# Minibinder substitutions against a Microbacterium alpha/beta hydrolase

Target, an alpha/beta hydrolase from Microbacterium: MQDASIVVVPGLGGSSAGHWQSIWQEQYPAWVRSAPASWDQPDFDDWDSAVGRAMHAAGGPAVLVAHSLGCLSAVAFAAHSPERVRGVFLVAPPDPDAPSFPTEALSFRAATASLGPLPIPAIAVTSTSDPYCPTDRSPDICRRWGAHQIDIGDAGHINVLSGHGPWPEGLDLLRGFFRDLEGSR

Starting binder: MSLEKYIKILSEFYKFLRKRGIDIAAIGNFEKFKEAFKEFLKENYGADFFSEDQKDEFLEEFFKEFRQ

Backbone model:
């Protein structure tokens, strides 16, 4: 992972300093973070363009490491530009059809409504207590995208609120994903 | 306030919400967040935790984190 091209894709609010995405980037300063115009008034085209710029800055096919709403950006980008994406690591993807899905993010629901299985490797780390994705919906969403589901149990939204700052177990899951990407020979 | 204390308060608030069965997704705006978080602070930290003049500015910072 030290020499890997990684693009970090936060969700709503942009992942604060205490978030696992930010703490991991401190350990791996070569990783590139997506930088849309607004984290708080999300727009799919803005976020999709931001992922594209971050992928270019990463200098090659990269792994997308996404959280929450950022997962929808990651899967949509992987679907339209799979040659630029080595794999997707999705954490706590929301159900875009749930009543809890934020109304300010409806462009993300629209952009992902027709997506089928991704043509590149994908895993999704899911929580049984995620407020934004009912437990019975997580397998369907993962199946829709062809993502291998890793259910980590009662982990909330896998954010600072749920205690996921350093989150060493999650970083081990990412390391395992990279081993699978390399060991496909 | 240190990052460590900030994270600890949020983790305790999460446990407060879970213990009371409060649906986190239903806390969808700052006003609902303020009601729940002020009750949490009163119960777990006692009297005024911060000055009246800075309450909303301070609470907005926690709300941004809560929404992630």
């Amino acid at each position: 992972m030290q020499d890997a091209s990684i693009v970090v894709v936060p969700g709503l609010g942009g992942s604060s300093a205490g978030h696992w995405q930010s703490i991991w980037q401190e350990q791996y300063p070569a990783w590139v973070r997506s930088a849309p115009a607004s984290w708080d008034q999300p727009d799919f085209d803005d976020w999709d363009s931001a992922v594209g710029r971050a992928m270019h800055a990463a200098g090659g096919p990269a792994v997308l490491v996404a959280h929450s709403l950022g997962c929808l950006s990651a899967v949509a980008f992987a679907a339209h530009s799979p040659e630029r994406v080595r794999g997707v690591f999705l954490v706590a993807p929301p159900d875009p059809d749930a009543p809890s899905f934020p109304t300010e993010a409806l462009s993300f629901r629209a952009a992902t409504a027709s997506l089928g299985p991704l043509p590149i490797p994908a895993i999704a780390v899911t929580s049984t207590s995620d407020p934004y994705c009912p437990t019975d919906r997580s397998p369907d969403i993962c199946r829709r995208w062809g993502a291998h589901q890793i259910d980590i149990g009662d982990a909330g939204h896998i954010n600072v609120l749920s205690g996921h700052g350093p989150w060493p177990e999650g970083l081990d899951l990412l390391r395992g994903f990279f081993r699978d990407l390399e060991g496909s020979r | 306030m240190s990052l460590e204390k900030y994270i600890k308060i949020l983790s305790e608030f999460y446990k407060f919400l879970r213990k009371r069965g409060i649906d986190i997704a239903a806390i969808g705006n700052f006003e609902k967040f303020k009601e729940a978080f002020k009750e949490f602070l009163k119960e777990n930290y006692g009297a005024d935790f911060f000055s009246e003049d800075q309450k909303d500015e301070f609470l907005e910072e926690f709300f941004k984190e809560f929404r992630q």

Every structure and effect described here was predicted, and none rests on a binding measurement.

## Binder helices 1 and 4

Mutant 1, R67K, replaced a binder arginine in helix 4 that formed a salt bridge with target E104. It ranked worse than the starting sequence. The lysine paired with target D40 instead, so keeping the charge had not preserved the partner, perhaps because lysine has a shorter reach.

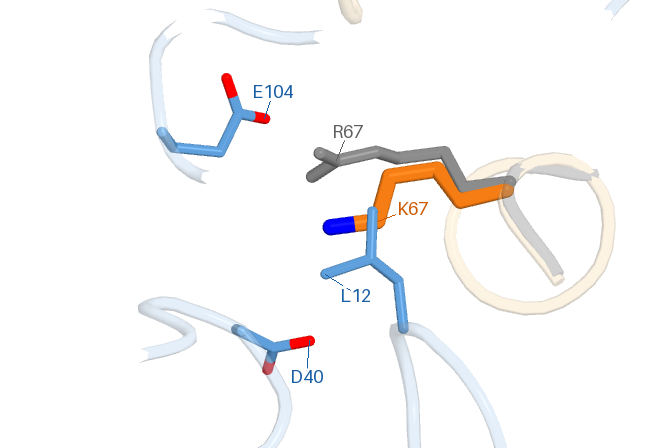
R67K near target L12, D40 and E104, with the old side chain in gray, the new one in orange and target residues in blue. In every panel, a dashed line is a polar contact in that particular model; only those that persist from model to model count as bonds in the text.

Mutant 2, Y14N+F66L, removed two aromatic rings: Y14 in helix 1 lay against target L161 and S162, and F66 in helix 4 against L161. It ranked far worse, and no reliable binding pose emerged. The smaller side chains probably covered the hydrophobic leucine poorly, although their effects could not be separated.

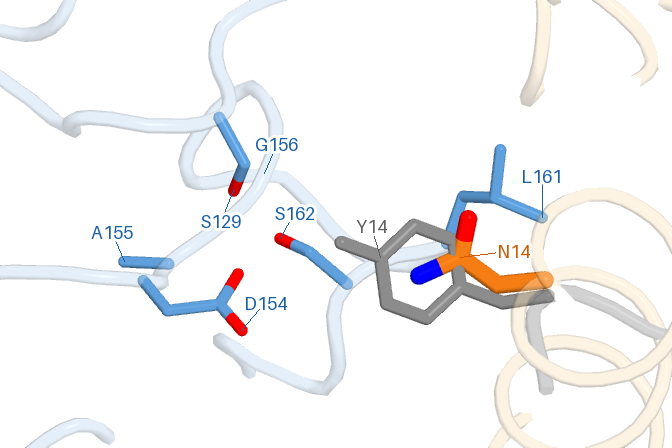
Y14N with target D154, L161 and S162.

In mutant 3, I7Y changed a helix 1 isoleucine that only grazed target G18 and V160. The substitution was predicted to stabilize the complex and entered the parent sequence. The tyrosine packed against both residues and hydrogen-bonded to the G18 backbone. Glycine leaves its backbone accessible, which likely suited a long ring tipped with a hydroxyl.

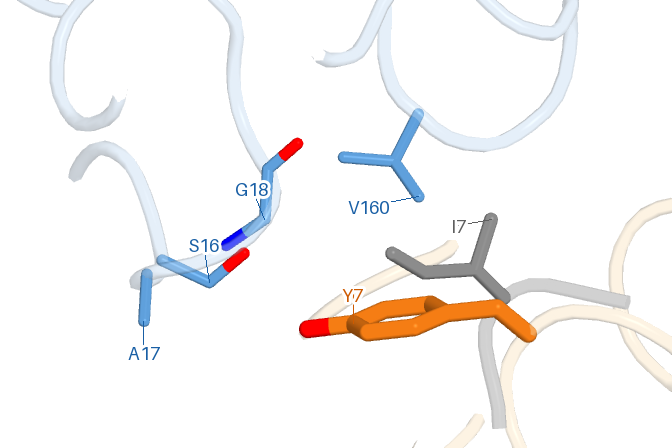
I7Y with target S16, G18 and V160.

## Near target P131, D154 and D40

Mutant 4, A25I, enlarged a helix 2 alanine resting on target P131 and Y132. It ranked worse than the parent sequence. The isoleucine kept both contacts and added target S100, so lost contacts did not explain the result. A branched side chain may have fitted awkwardly where a methyl group sufficed.

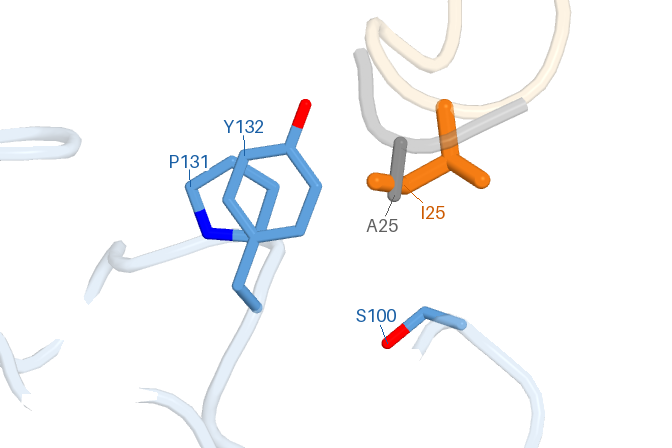
A25I with target S100, P131 and Y132.

R18L, in mutant 5, replaced the helix 1 arginine that was salt-bridged to target D154. A large destabilization of the complex was predicted. The leucine made no lasting target contact, and a new bridge between binder K64 and target D40 apparently could not make up for the missing charge pair.

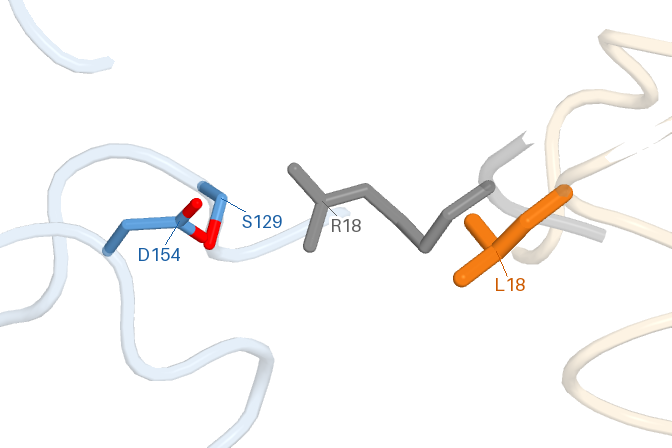
R18L with target S129 and D154.

Mutant 6 carried R67N, at an arginine that in this parent sequence only brushed target L12 and D40. It ranked worse. The asparagine made faint contact with target L12 and Y132. Such marginal contacts explained little, though losing a positive charge near acidic target residues may have mattered.

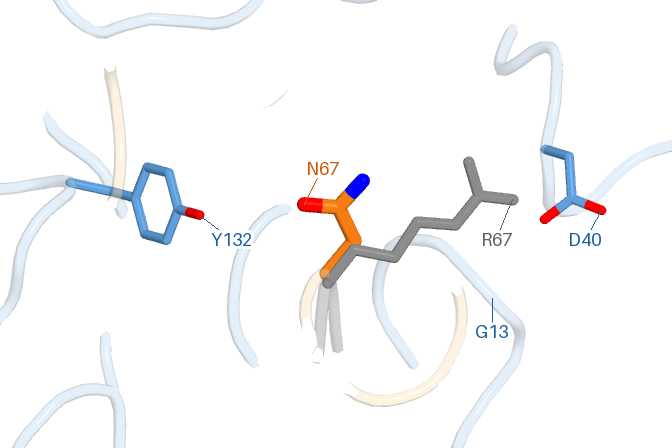
R67N with target G13, D40 and Y132.

## Helix 1 along the target's D154–S162 segment

Mutant 7, L10Y+R18H, altered a leucine in slight contact with target L161 and the arginine paired with target D154. The ranking fell steeply, and the binder could not be placed with confidence. Histidine is short and mostly uncharged, making it a poor stand-in for arginine, but crowding by the tyrosine may also have contributed.

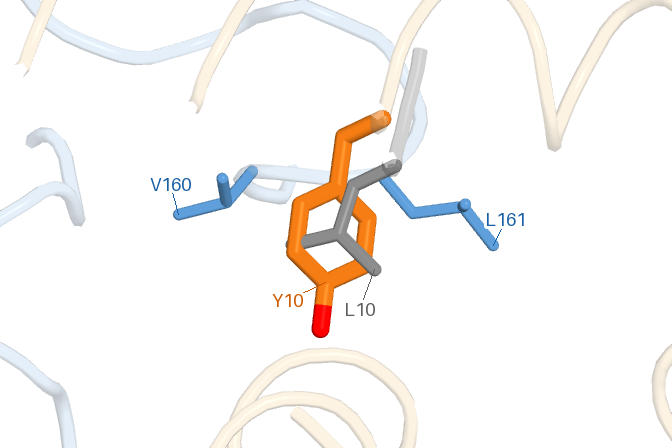
L10Y with target V160 and L161.

In mutant 8, R18N+R67K, the first arginine had bridged to target D154, while the second had lightly touched target L12 and D40. This mutant ranked far worse. Binder N18 had no persistent partner, although K67 bridged to target D40 and the backbone of binder Q68 hydrogen-bonded to target H67. The result resembled R18L, suggesting again that gains elsewhere did not replace the D154 pairing.

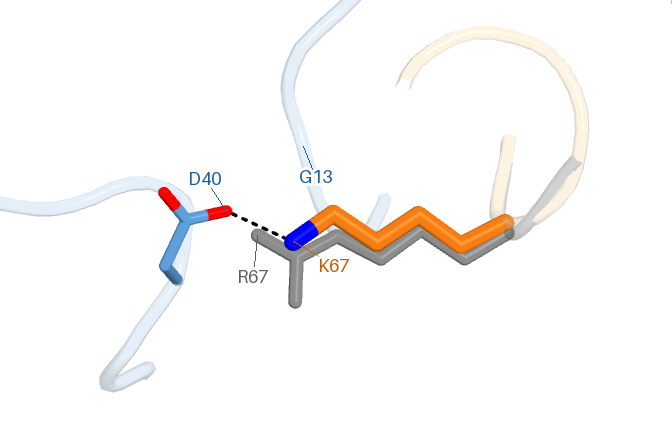
R67K with target G13 and D40.

Mutant 9, Y14I, exchanged the ring lying on target L161 and S162 for an aliphatic group. It was predicted to destabilize the complex. The isoleucine lost steady contact with the target. Binder R67 gained packing on target L12, but Y7 lost its hydrogen bond, R18 its salt bridge and A25 its contact with target P131. The tyrosine therefore seemed to help seat the whole binder, which hydrophobicity alone did not achieve.

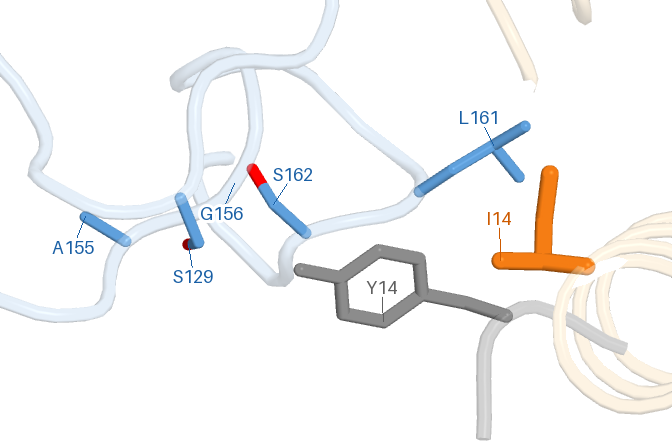
Y14I with target G156, L161 and S162.

## Helix 2 at target P131 and Y132

Mutant 10 introduced I24P where the isoleucine packed against target P131. It ranked far below the parent sequence. The proline still touched P131, but binder Y14 lost contact with target S162. Proline restricts the backbone and lacks an amide hydrogen, so it may have distorted helix 2 and shifted its neighbors.

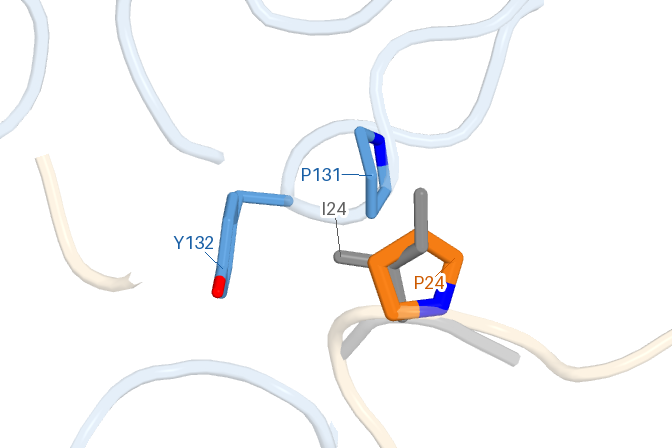
I24P with target P131 and Y132.

Mutant 11, A25N, changed the alanine that sat on target P131 and Y132. It ranked far worse, with no dependable pose. A polar amide would be costly to bury against those rings. Taken with A25I, this suggested a preference for a side chain both small and nonpolar.

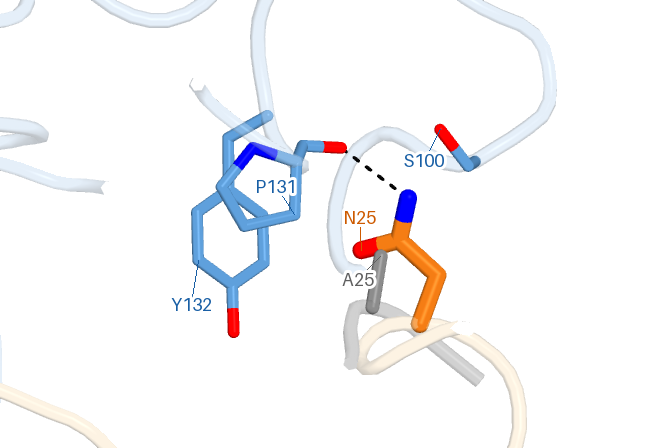
A25N with target S100, P131 and Y132.

## Around target V160 and L161

Mutant 12 combined L10I+Q54E. Binder L10 had barely reached target L161, and Q54 in helix 4 had no regular target contact. The pair ranked better, and both substitutions joined the parent sequence. I10 packed against target V160 and L161, while E54 stayed out of contact. A closer hydrophobic fit was a plausible cause, but neither substitution was tested alone.

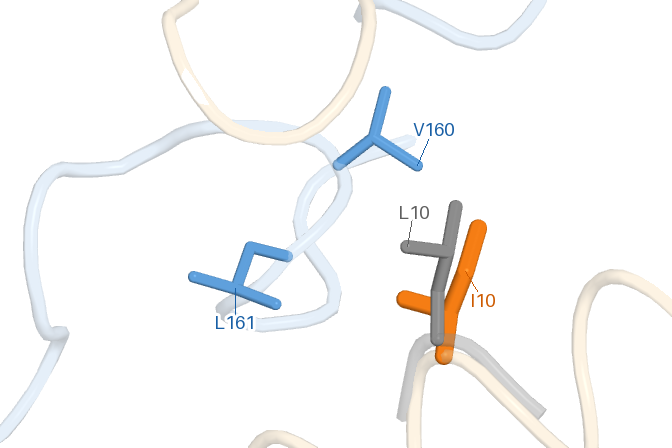
L10I with target V160 and L161.

In mutant 13, F66H+R67E, the phenylalanine had packed on target L161, and the arginine had skimmed target L12, D40 and E104. The substitutions were predicted to destabilize the complex greatly, and the pose became uncertain. A more polar ring beside leucine and a negative charge near two acidic residues could each have been responsible.

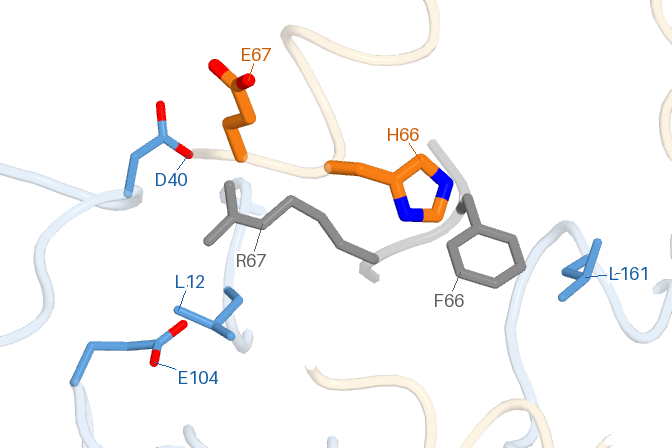
F66H+R67E laid onto the parent sequence's pose, with target L12, D40, E104 and L161.

Mutant 14, E65F, replaced a helix 4 glutamate that hydrogen-bonded to target S16 and lay against target V160. It ranked better and became the parent sequence. The phenylalanine gave up the S16 bond but packed on target G18 and V160, and its backbone hydrogen-bonded to that of target L161. Binder L3 and Y7 also gained packing on target G18, and Y7 on target G165. Covering this nonpolar surface appeared to be worth more than the polar contact.

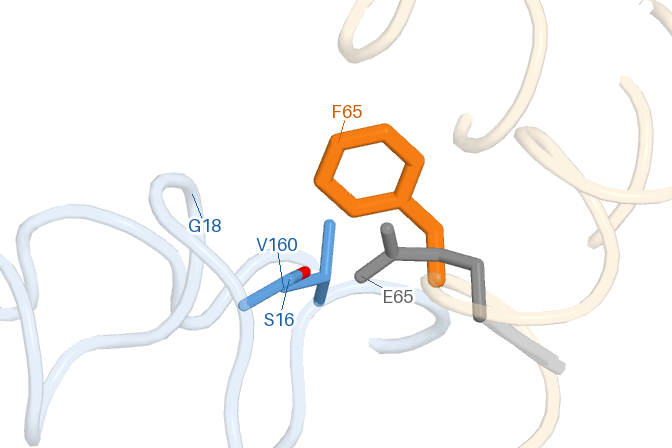
E65F with target S16, G18 and V160.

Mutant 15, F37L+F65E, changed a helix 3 phenylalanine with no steady target contact, along with the ring that lay on target G18 and V160 and bonded through its backbone to target L161. It ranked far worse. E65 recovered its bond to target S16, and the binder Q68 backbone bonded to target N159. However, binder L3 lost target G18, and Y7 lost target G165 and P166. The reversal agreed with mutant 14, though L37, still off the interface, may have added to the penalty by loosening the binder's fold.

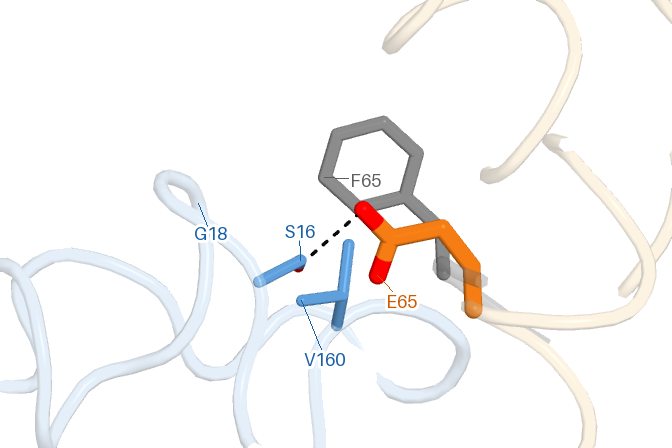
F65E with target S16, G18 and V160.

## The end of helix 4

Mutant 16 revisited R67K, with the arginine now packed on target L12 and D40 and salt-bridged to D40. The ranking was essentially unchanged, and the parent sequence was kept. Lysine retained the L12 contact and the D40 bridge. Unlike in mutant 1, it did not have to switch partners, which may explain why it was tolerated.

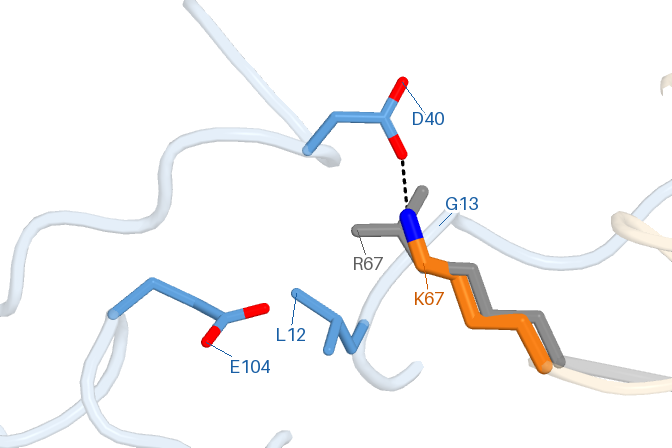
R67K with target L12, G13, D40 and E104.

Mutant 17, F66L+R67K, altered the phenylalanine on target L161 and the arginine at target L12 and D40. The predicted destabilization was large. L66 still packed on target L161 and formed a backbone hydrogen bond with it, but K67 only grazed target N159. Binder Y7, I24 and Q68 lost packing on target V160, P131 and G13, respectively. Because R67K alone had been neutral in this parent sequence, the result pointed to F66L, by itself or together with the lysine.

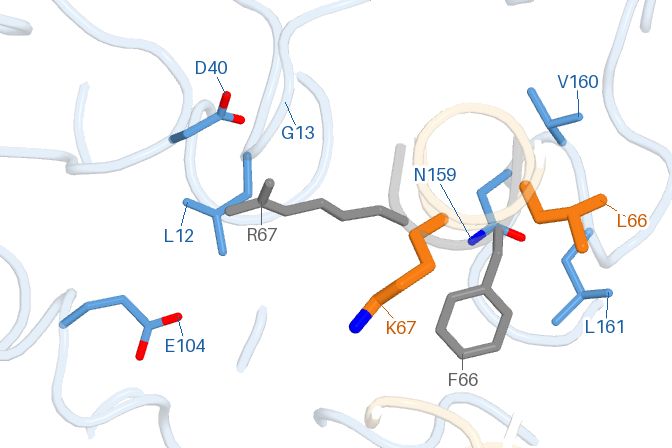
F66L+R67K with target L12, D40, N159, V160 and L161.

## The resulting interface

The best design was mutant 14, which carried I7Y+L10I+Q54E+E65F. It ranked far better than the starting binder, and its interface was predicted with confidence.

Final binder: MSLEKYYKIISEFYKFLRKRGIDIAAIGNFEKFKEAFKEFLKENYGADFFSEDEKDEFLEEFFKFFRQ

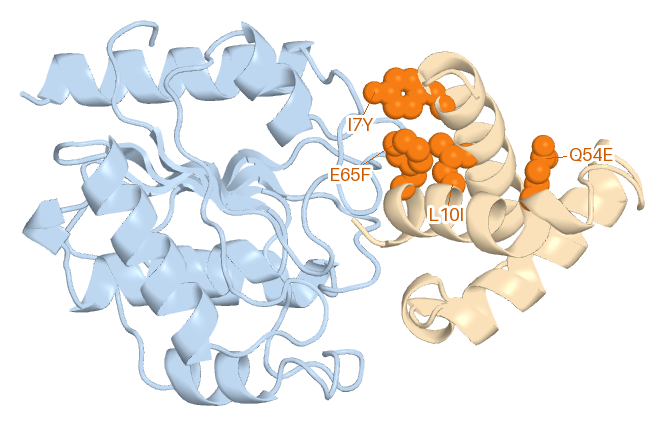
The final complex, with the target in pale blue, the binder in pale orange and side chains that differ from the start as orange spheres.

The predictions favored a hydrophobic cluster around target L161, formed by binder I10, Y14, I24 and F66, with aromatic rings at 14 and 66. Next to it, they favored tyrosine at binder position 7 and phenylalanine at 65 over target G18 and V160, with the tyrosine also bonding to the G18 backbone.

At the edges, the predictions favored arginine at binder position 18 for target D154, alanine at 25 against target Y132, and a positive residue at 67 near target D40, where arginine was the more dependable choice. Binder Q68 hydrogen-bonded to target G13, S16, H19 and H67 but was never varied.

The substitutions to avoid, on these predictions, were those that removed the charge at binder position 18, took away a ring at 14, 65 or 66, put proline at 24, added bulk or polarity at 25, or left 67 neutral or acidic.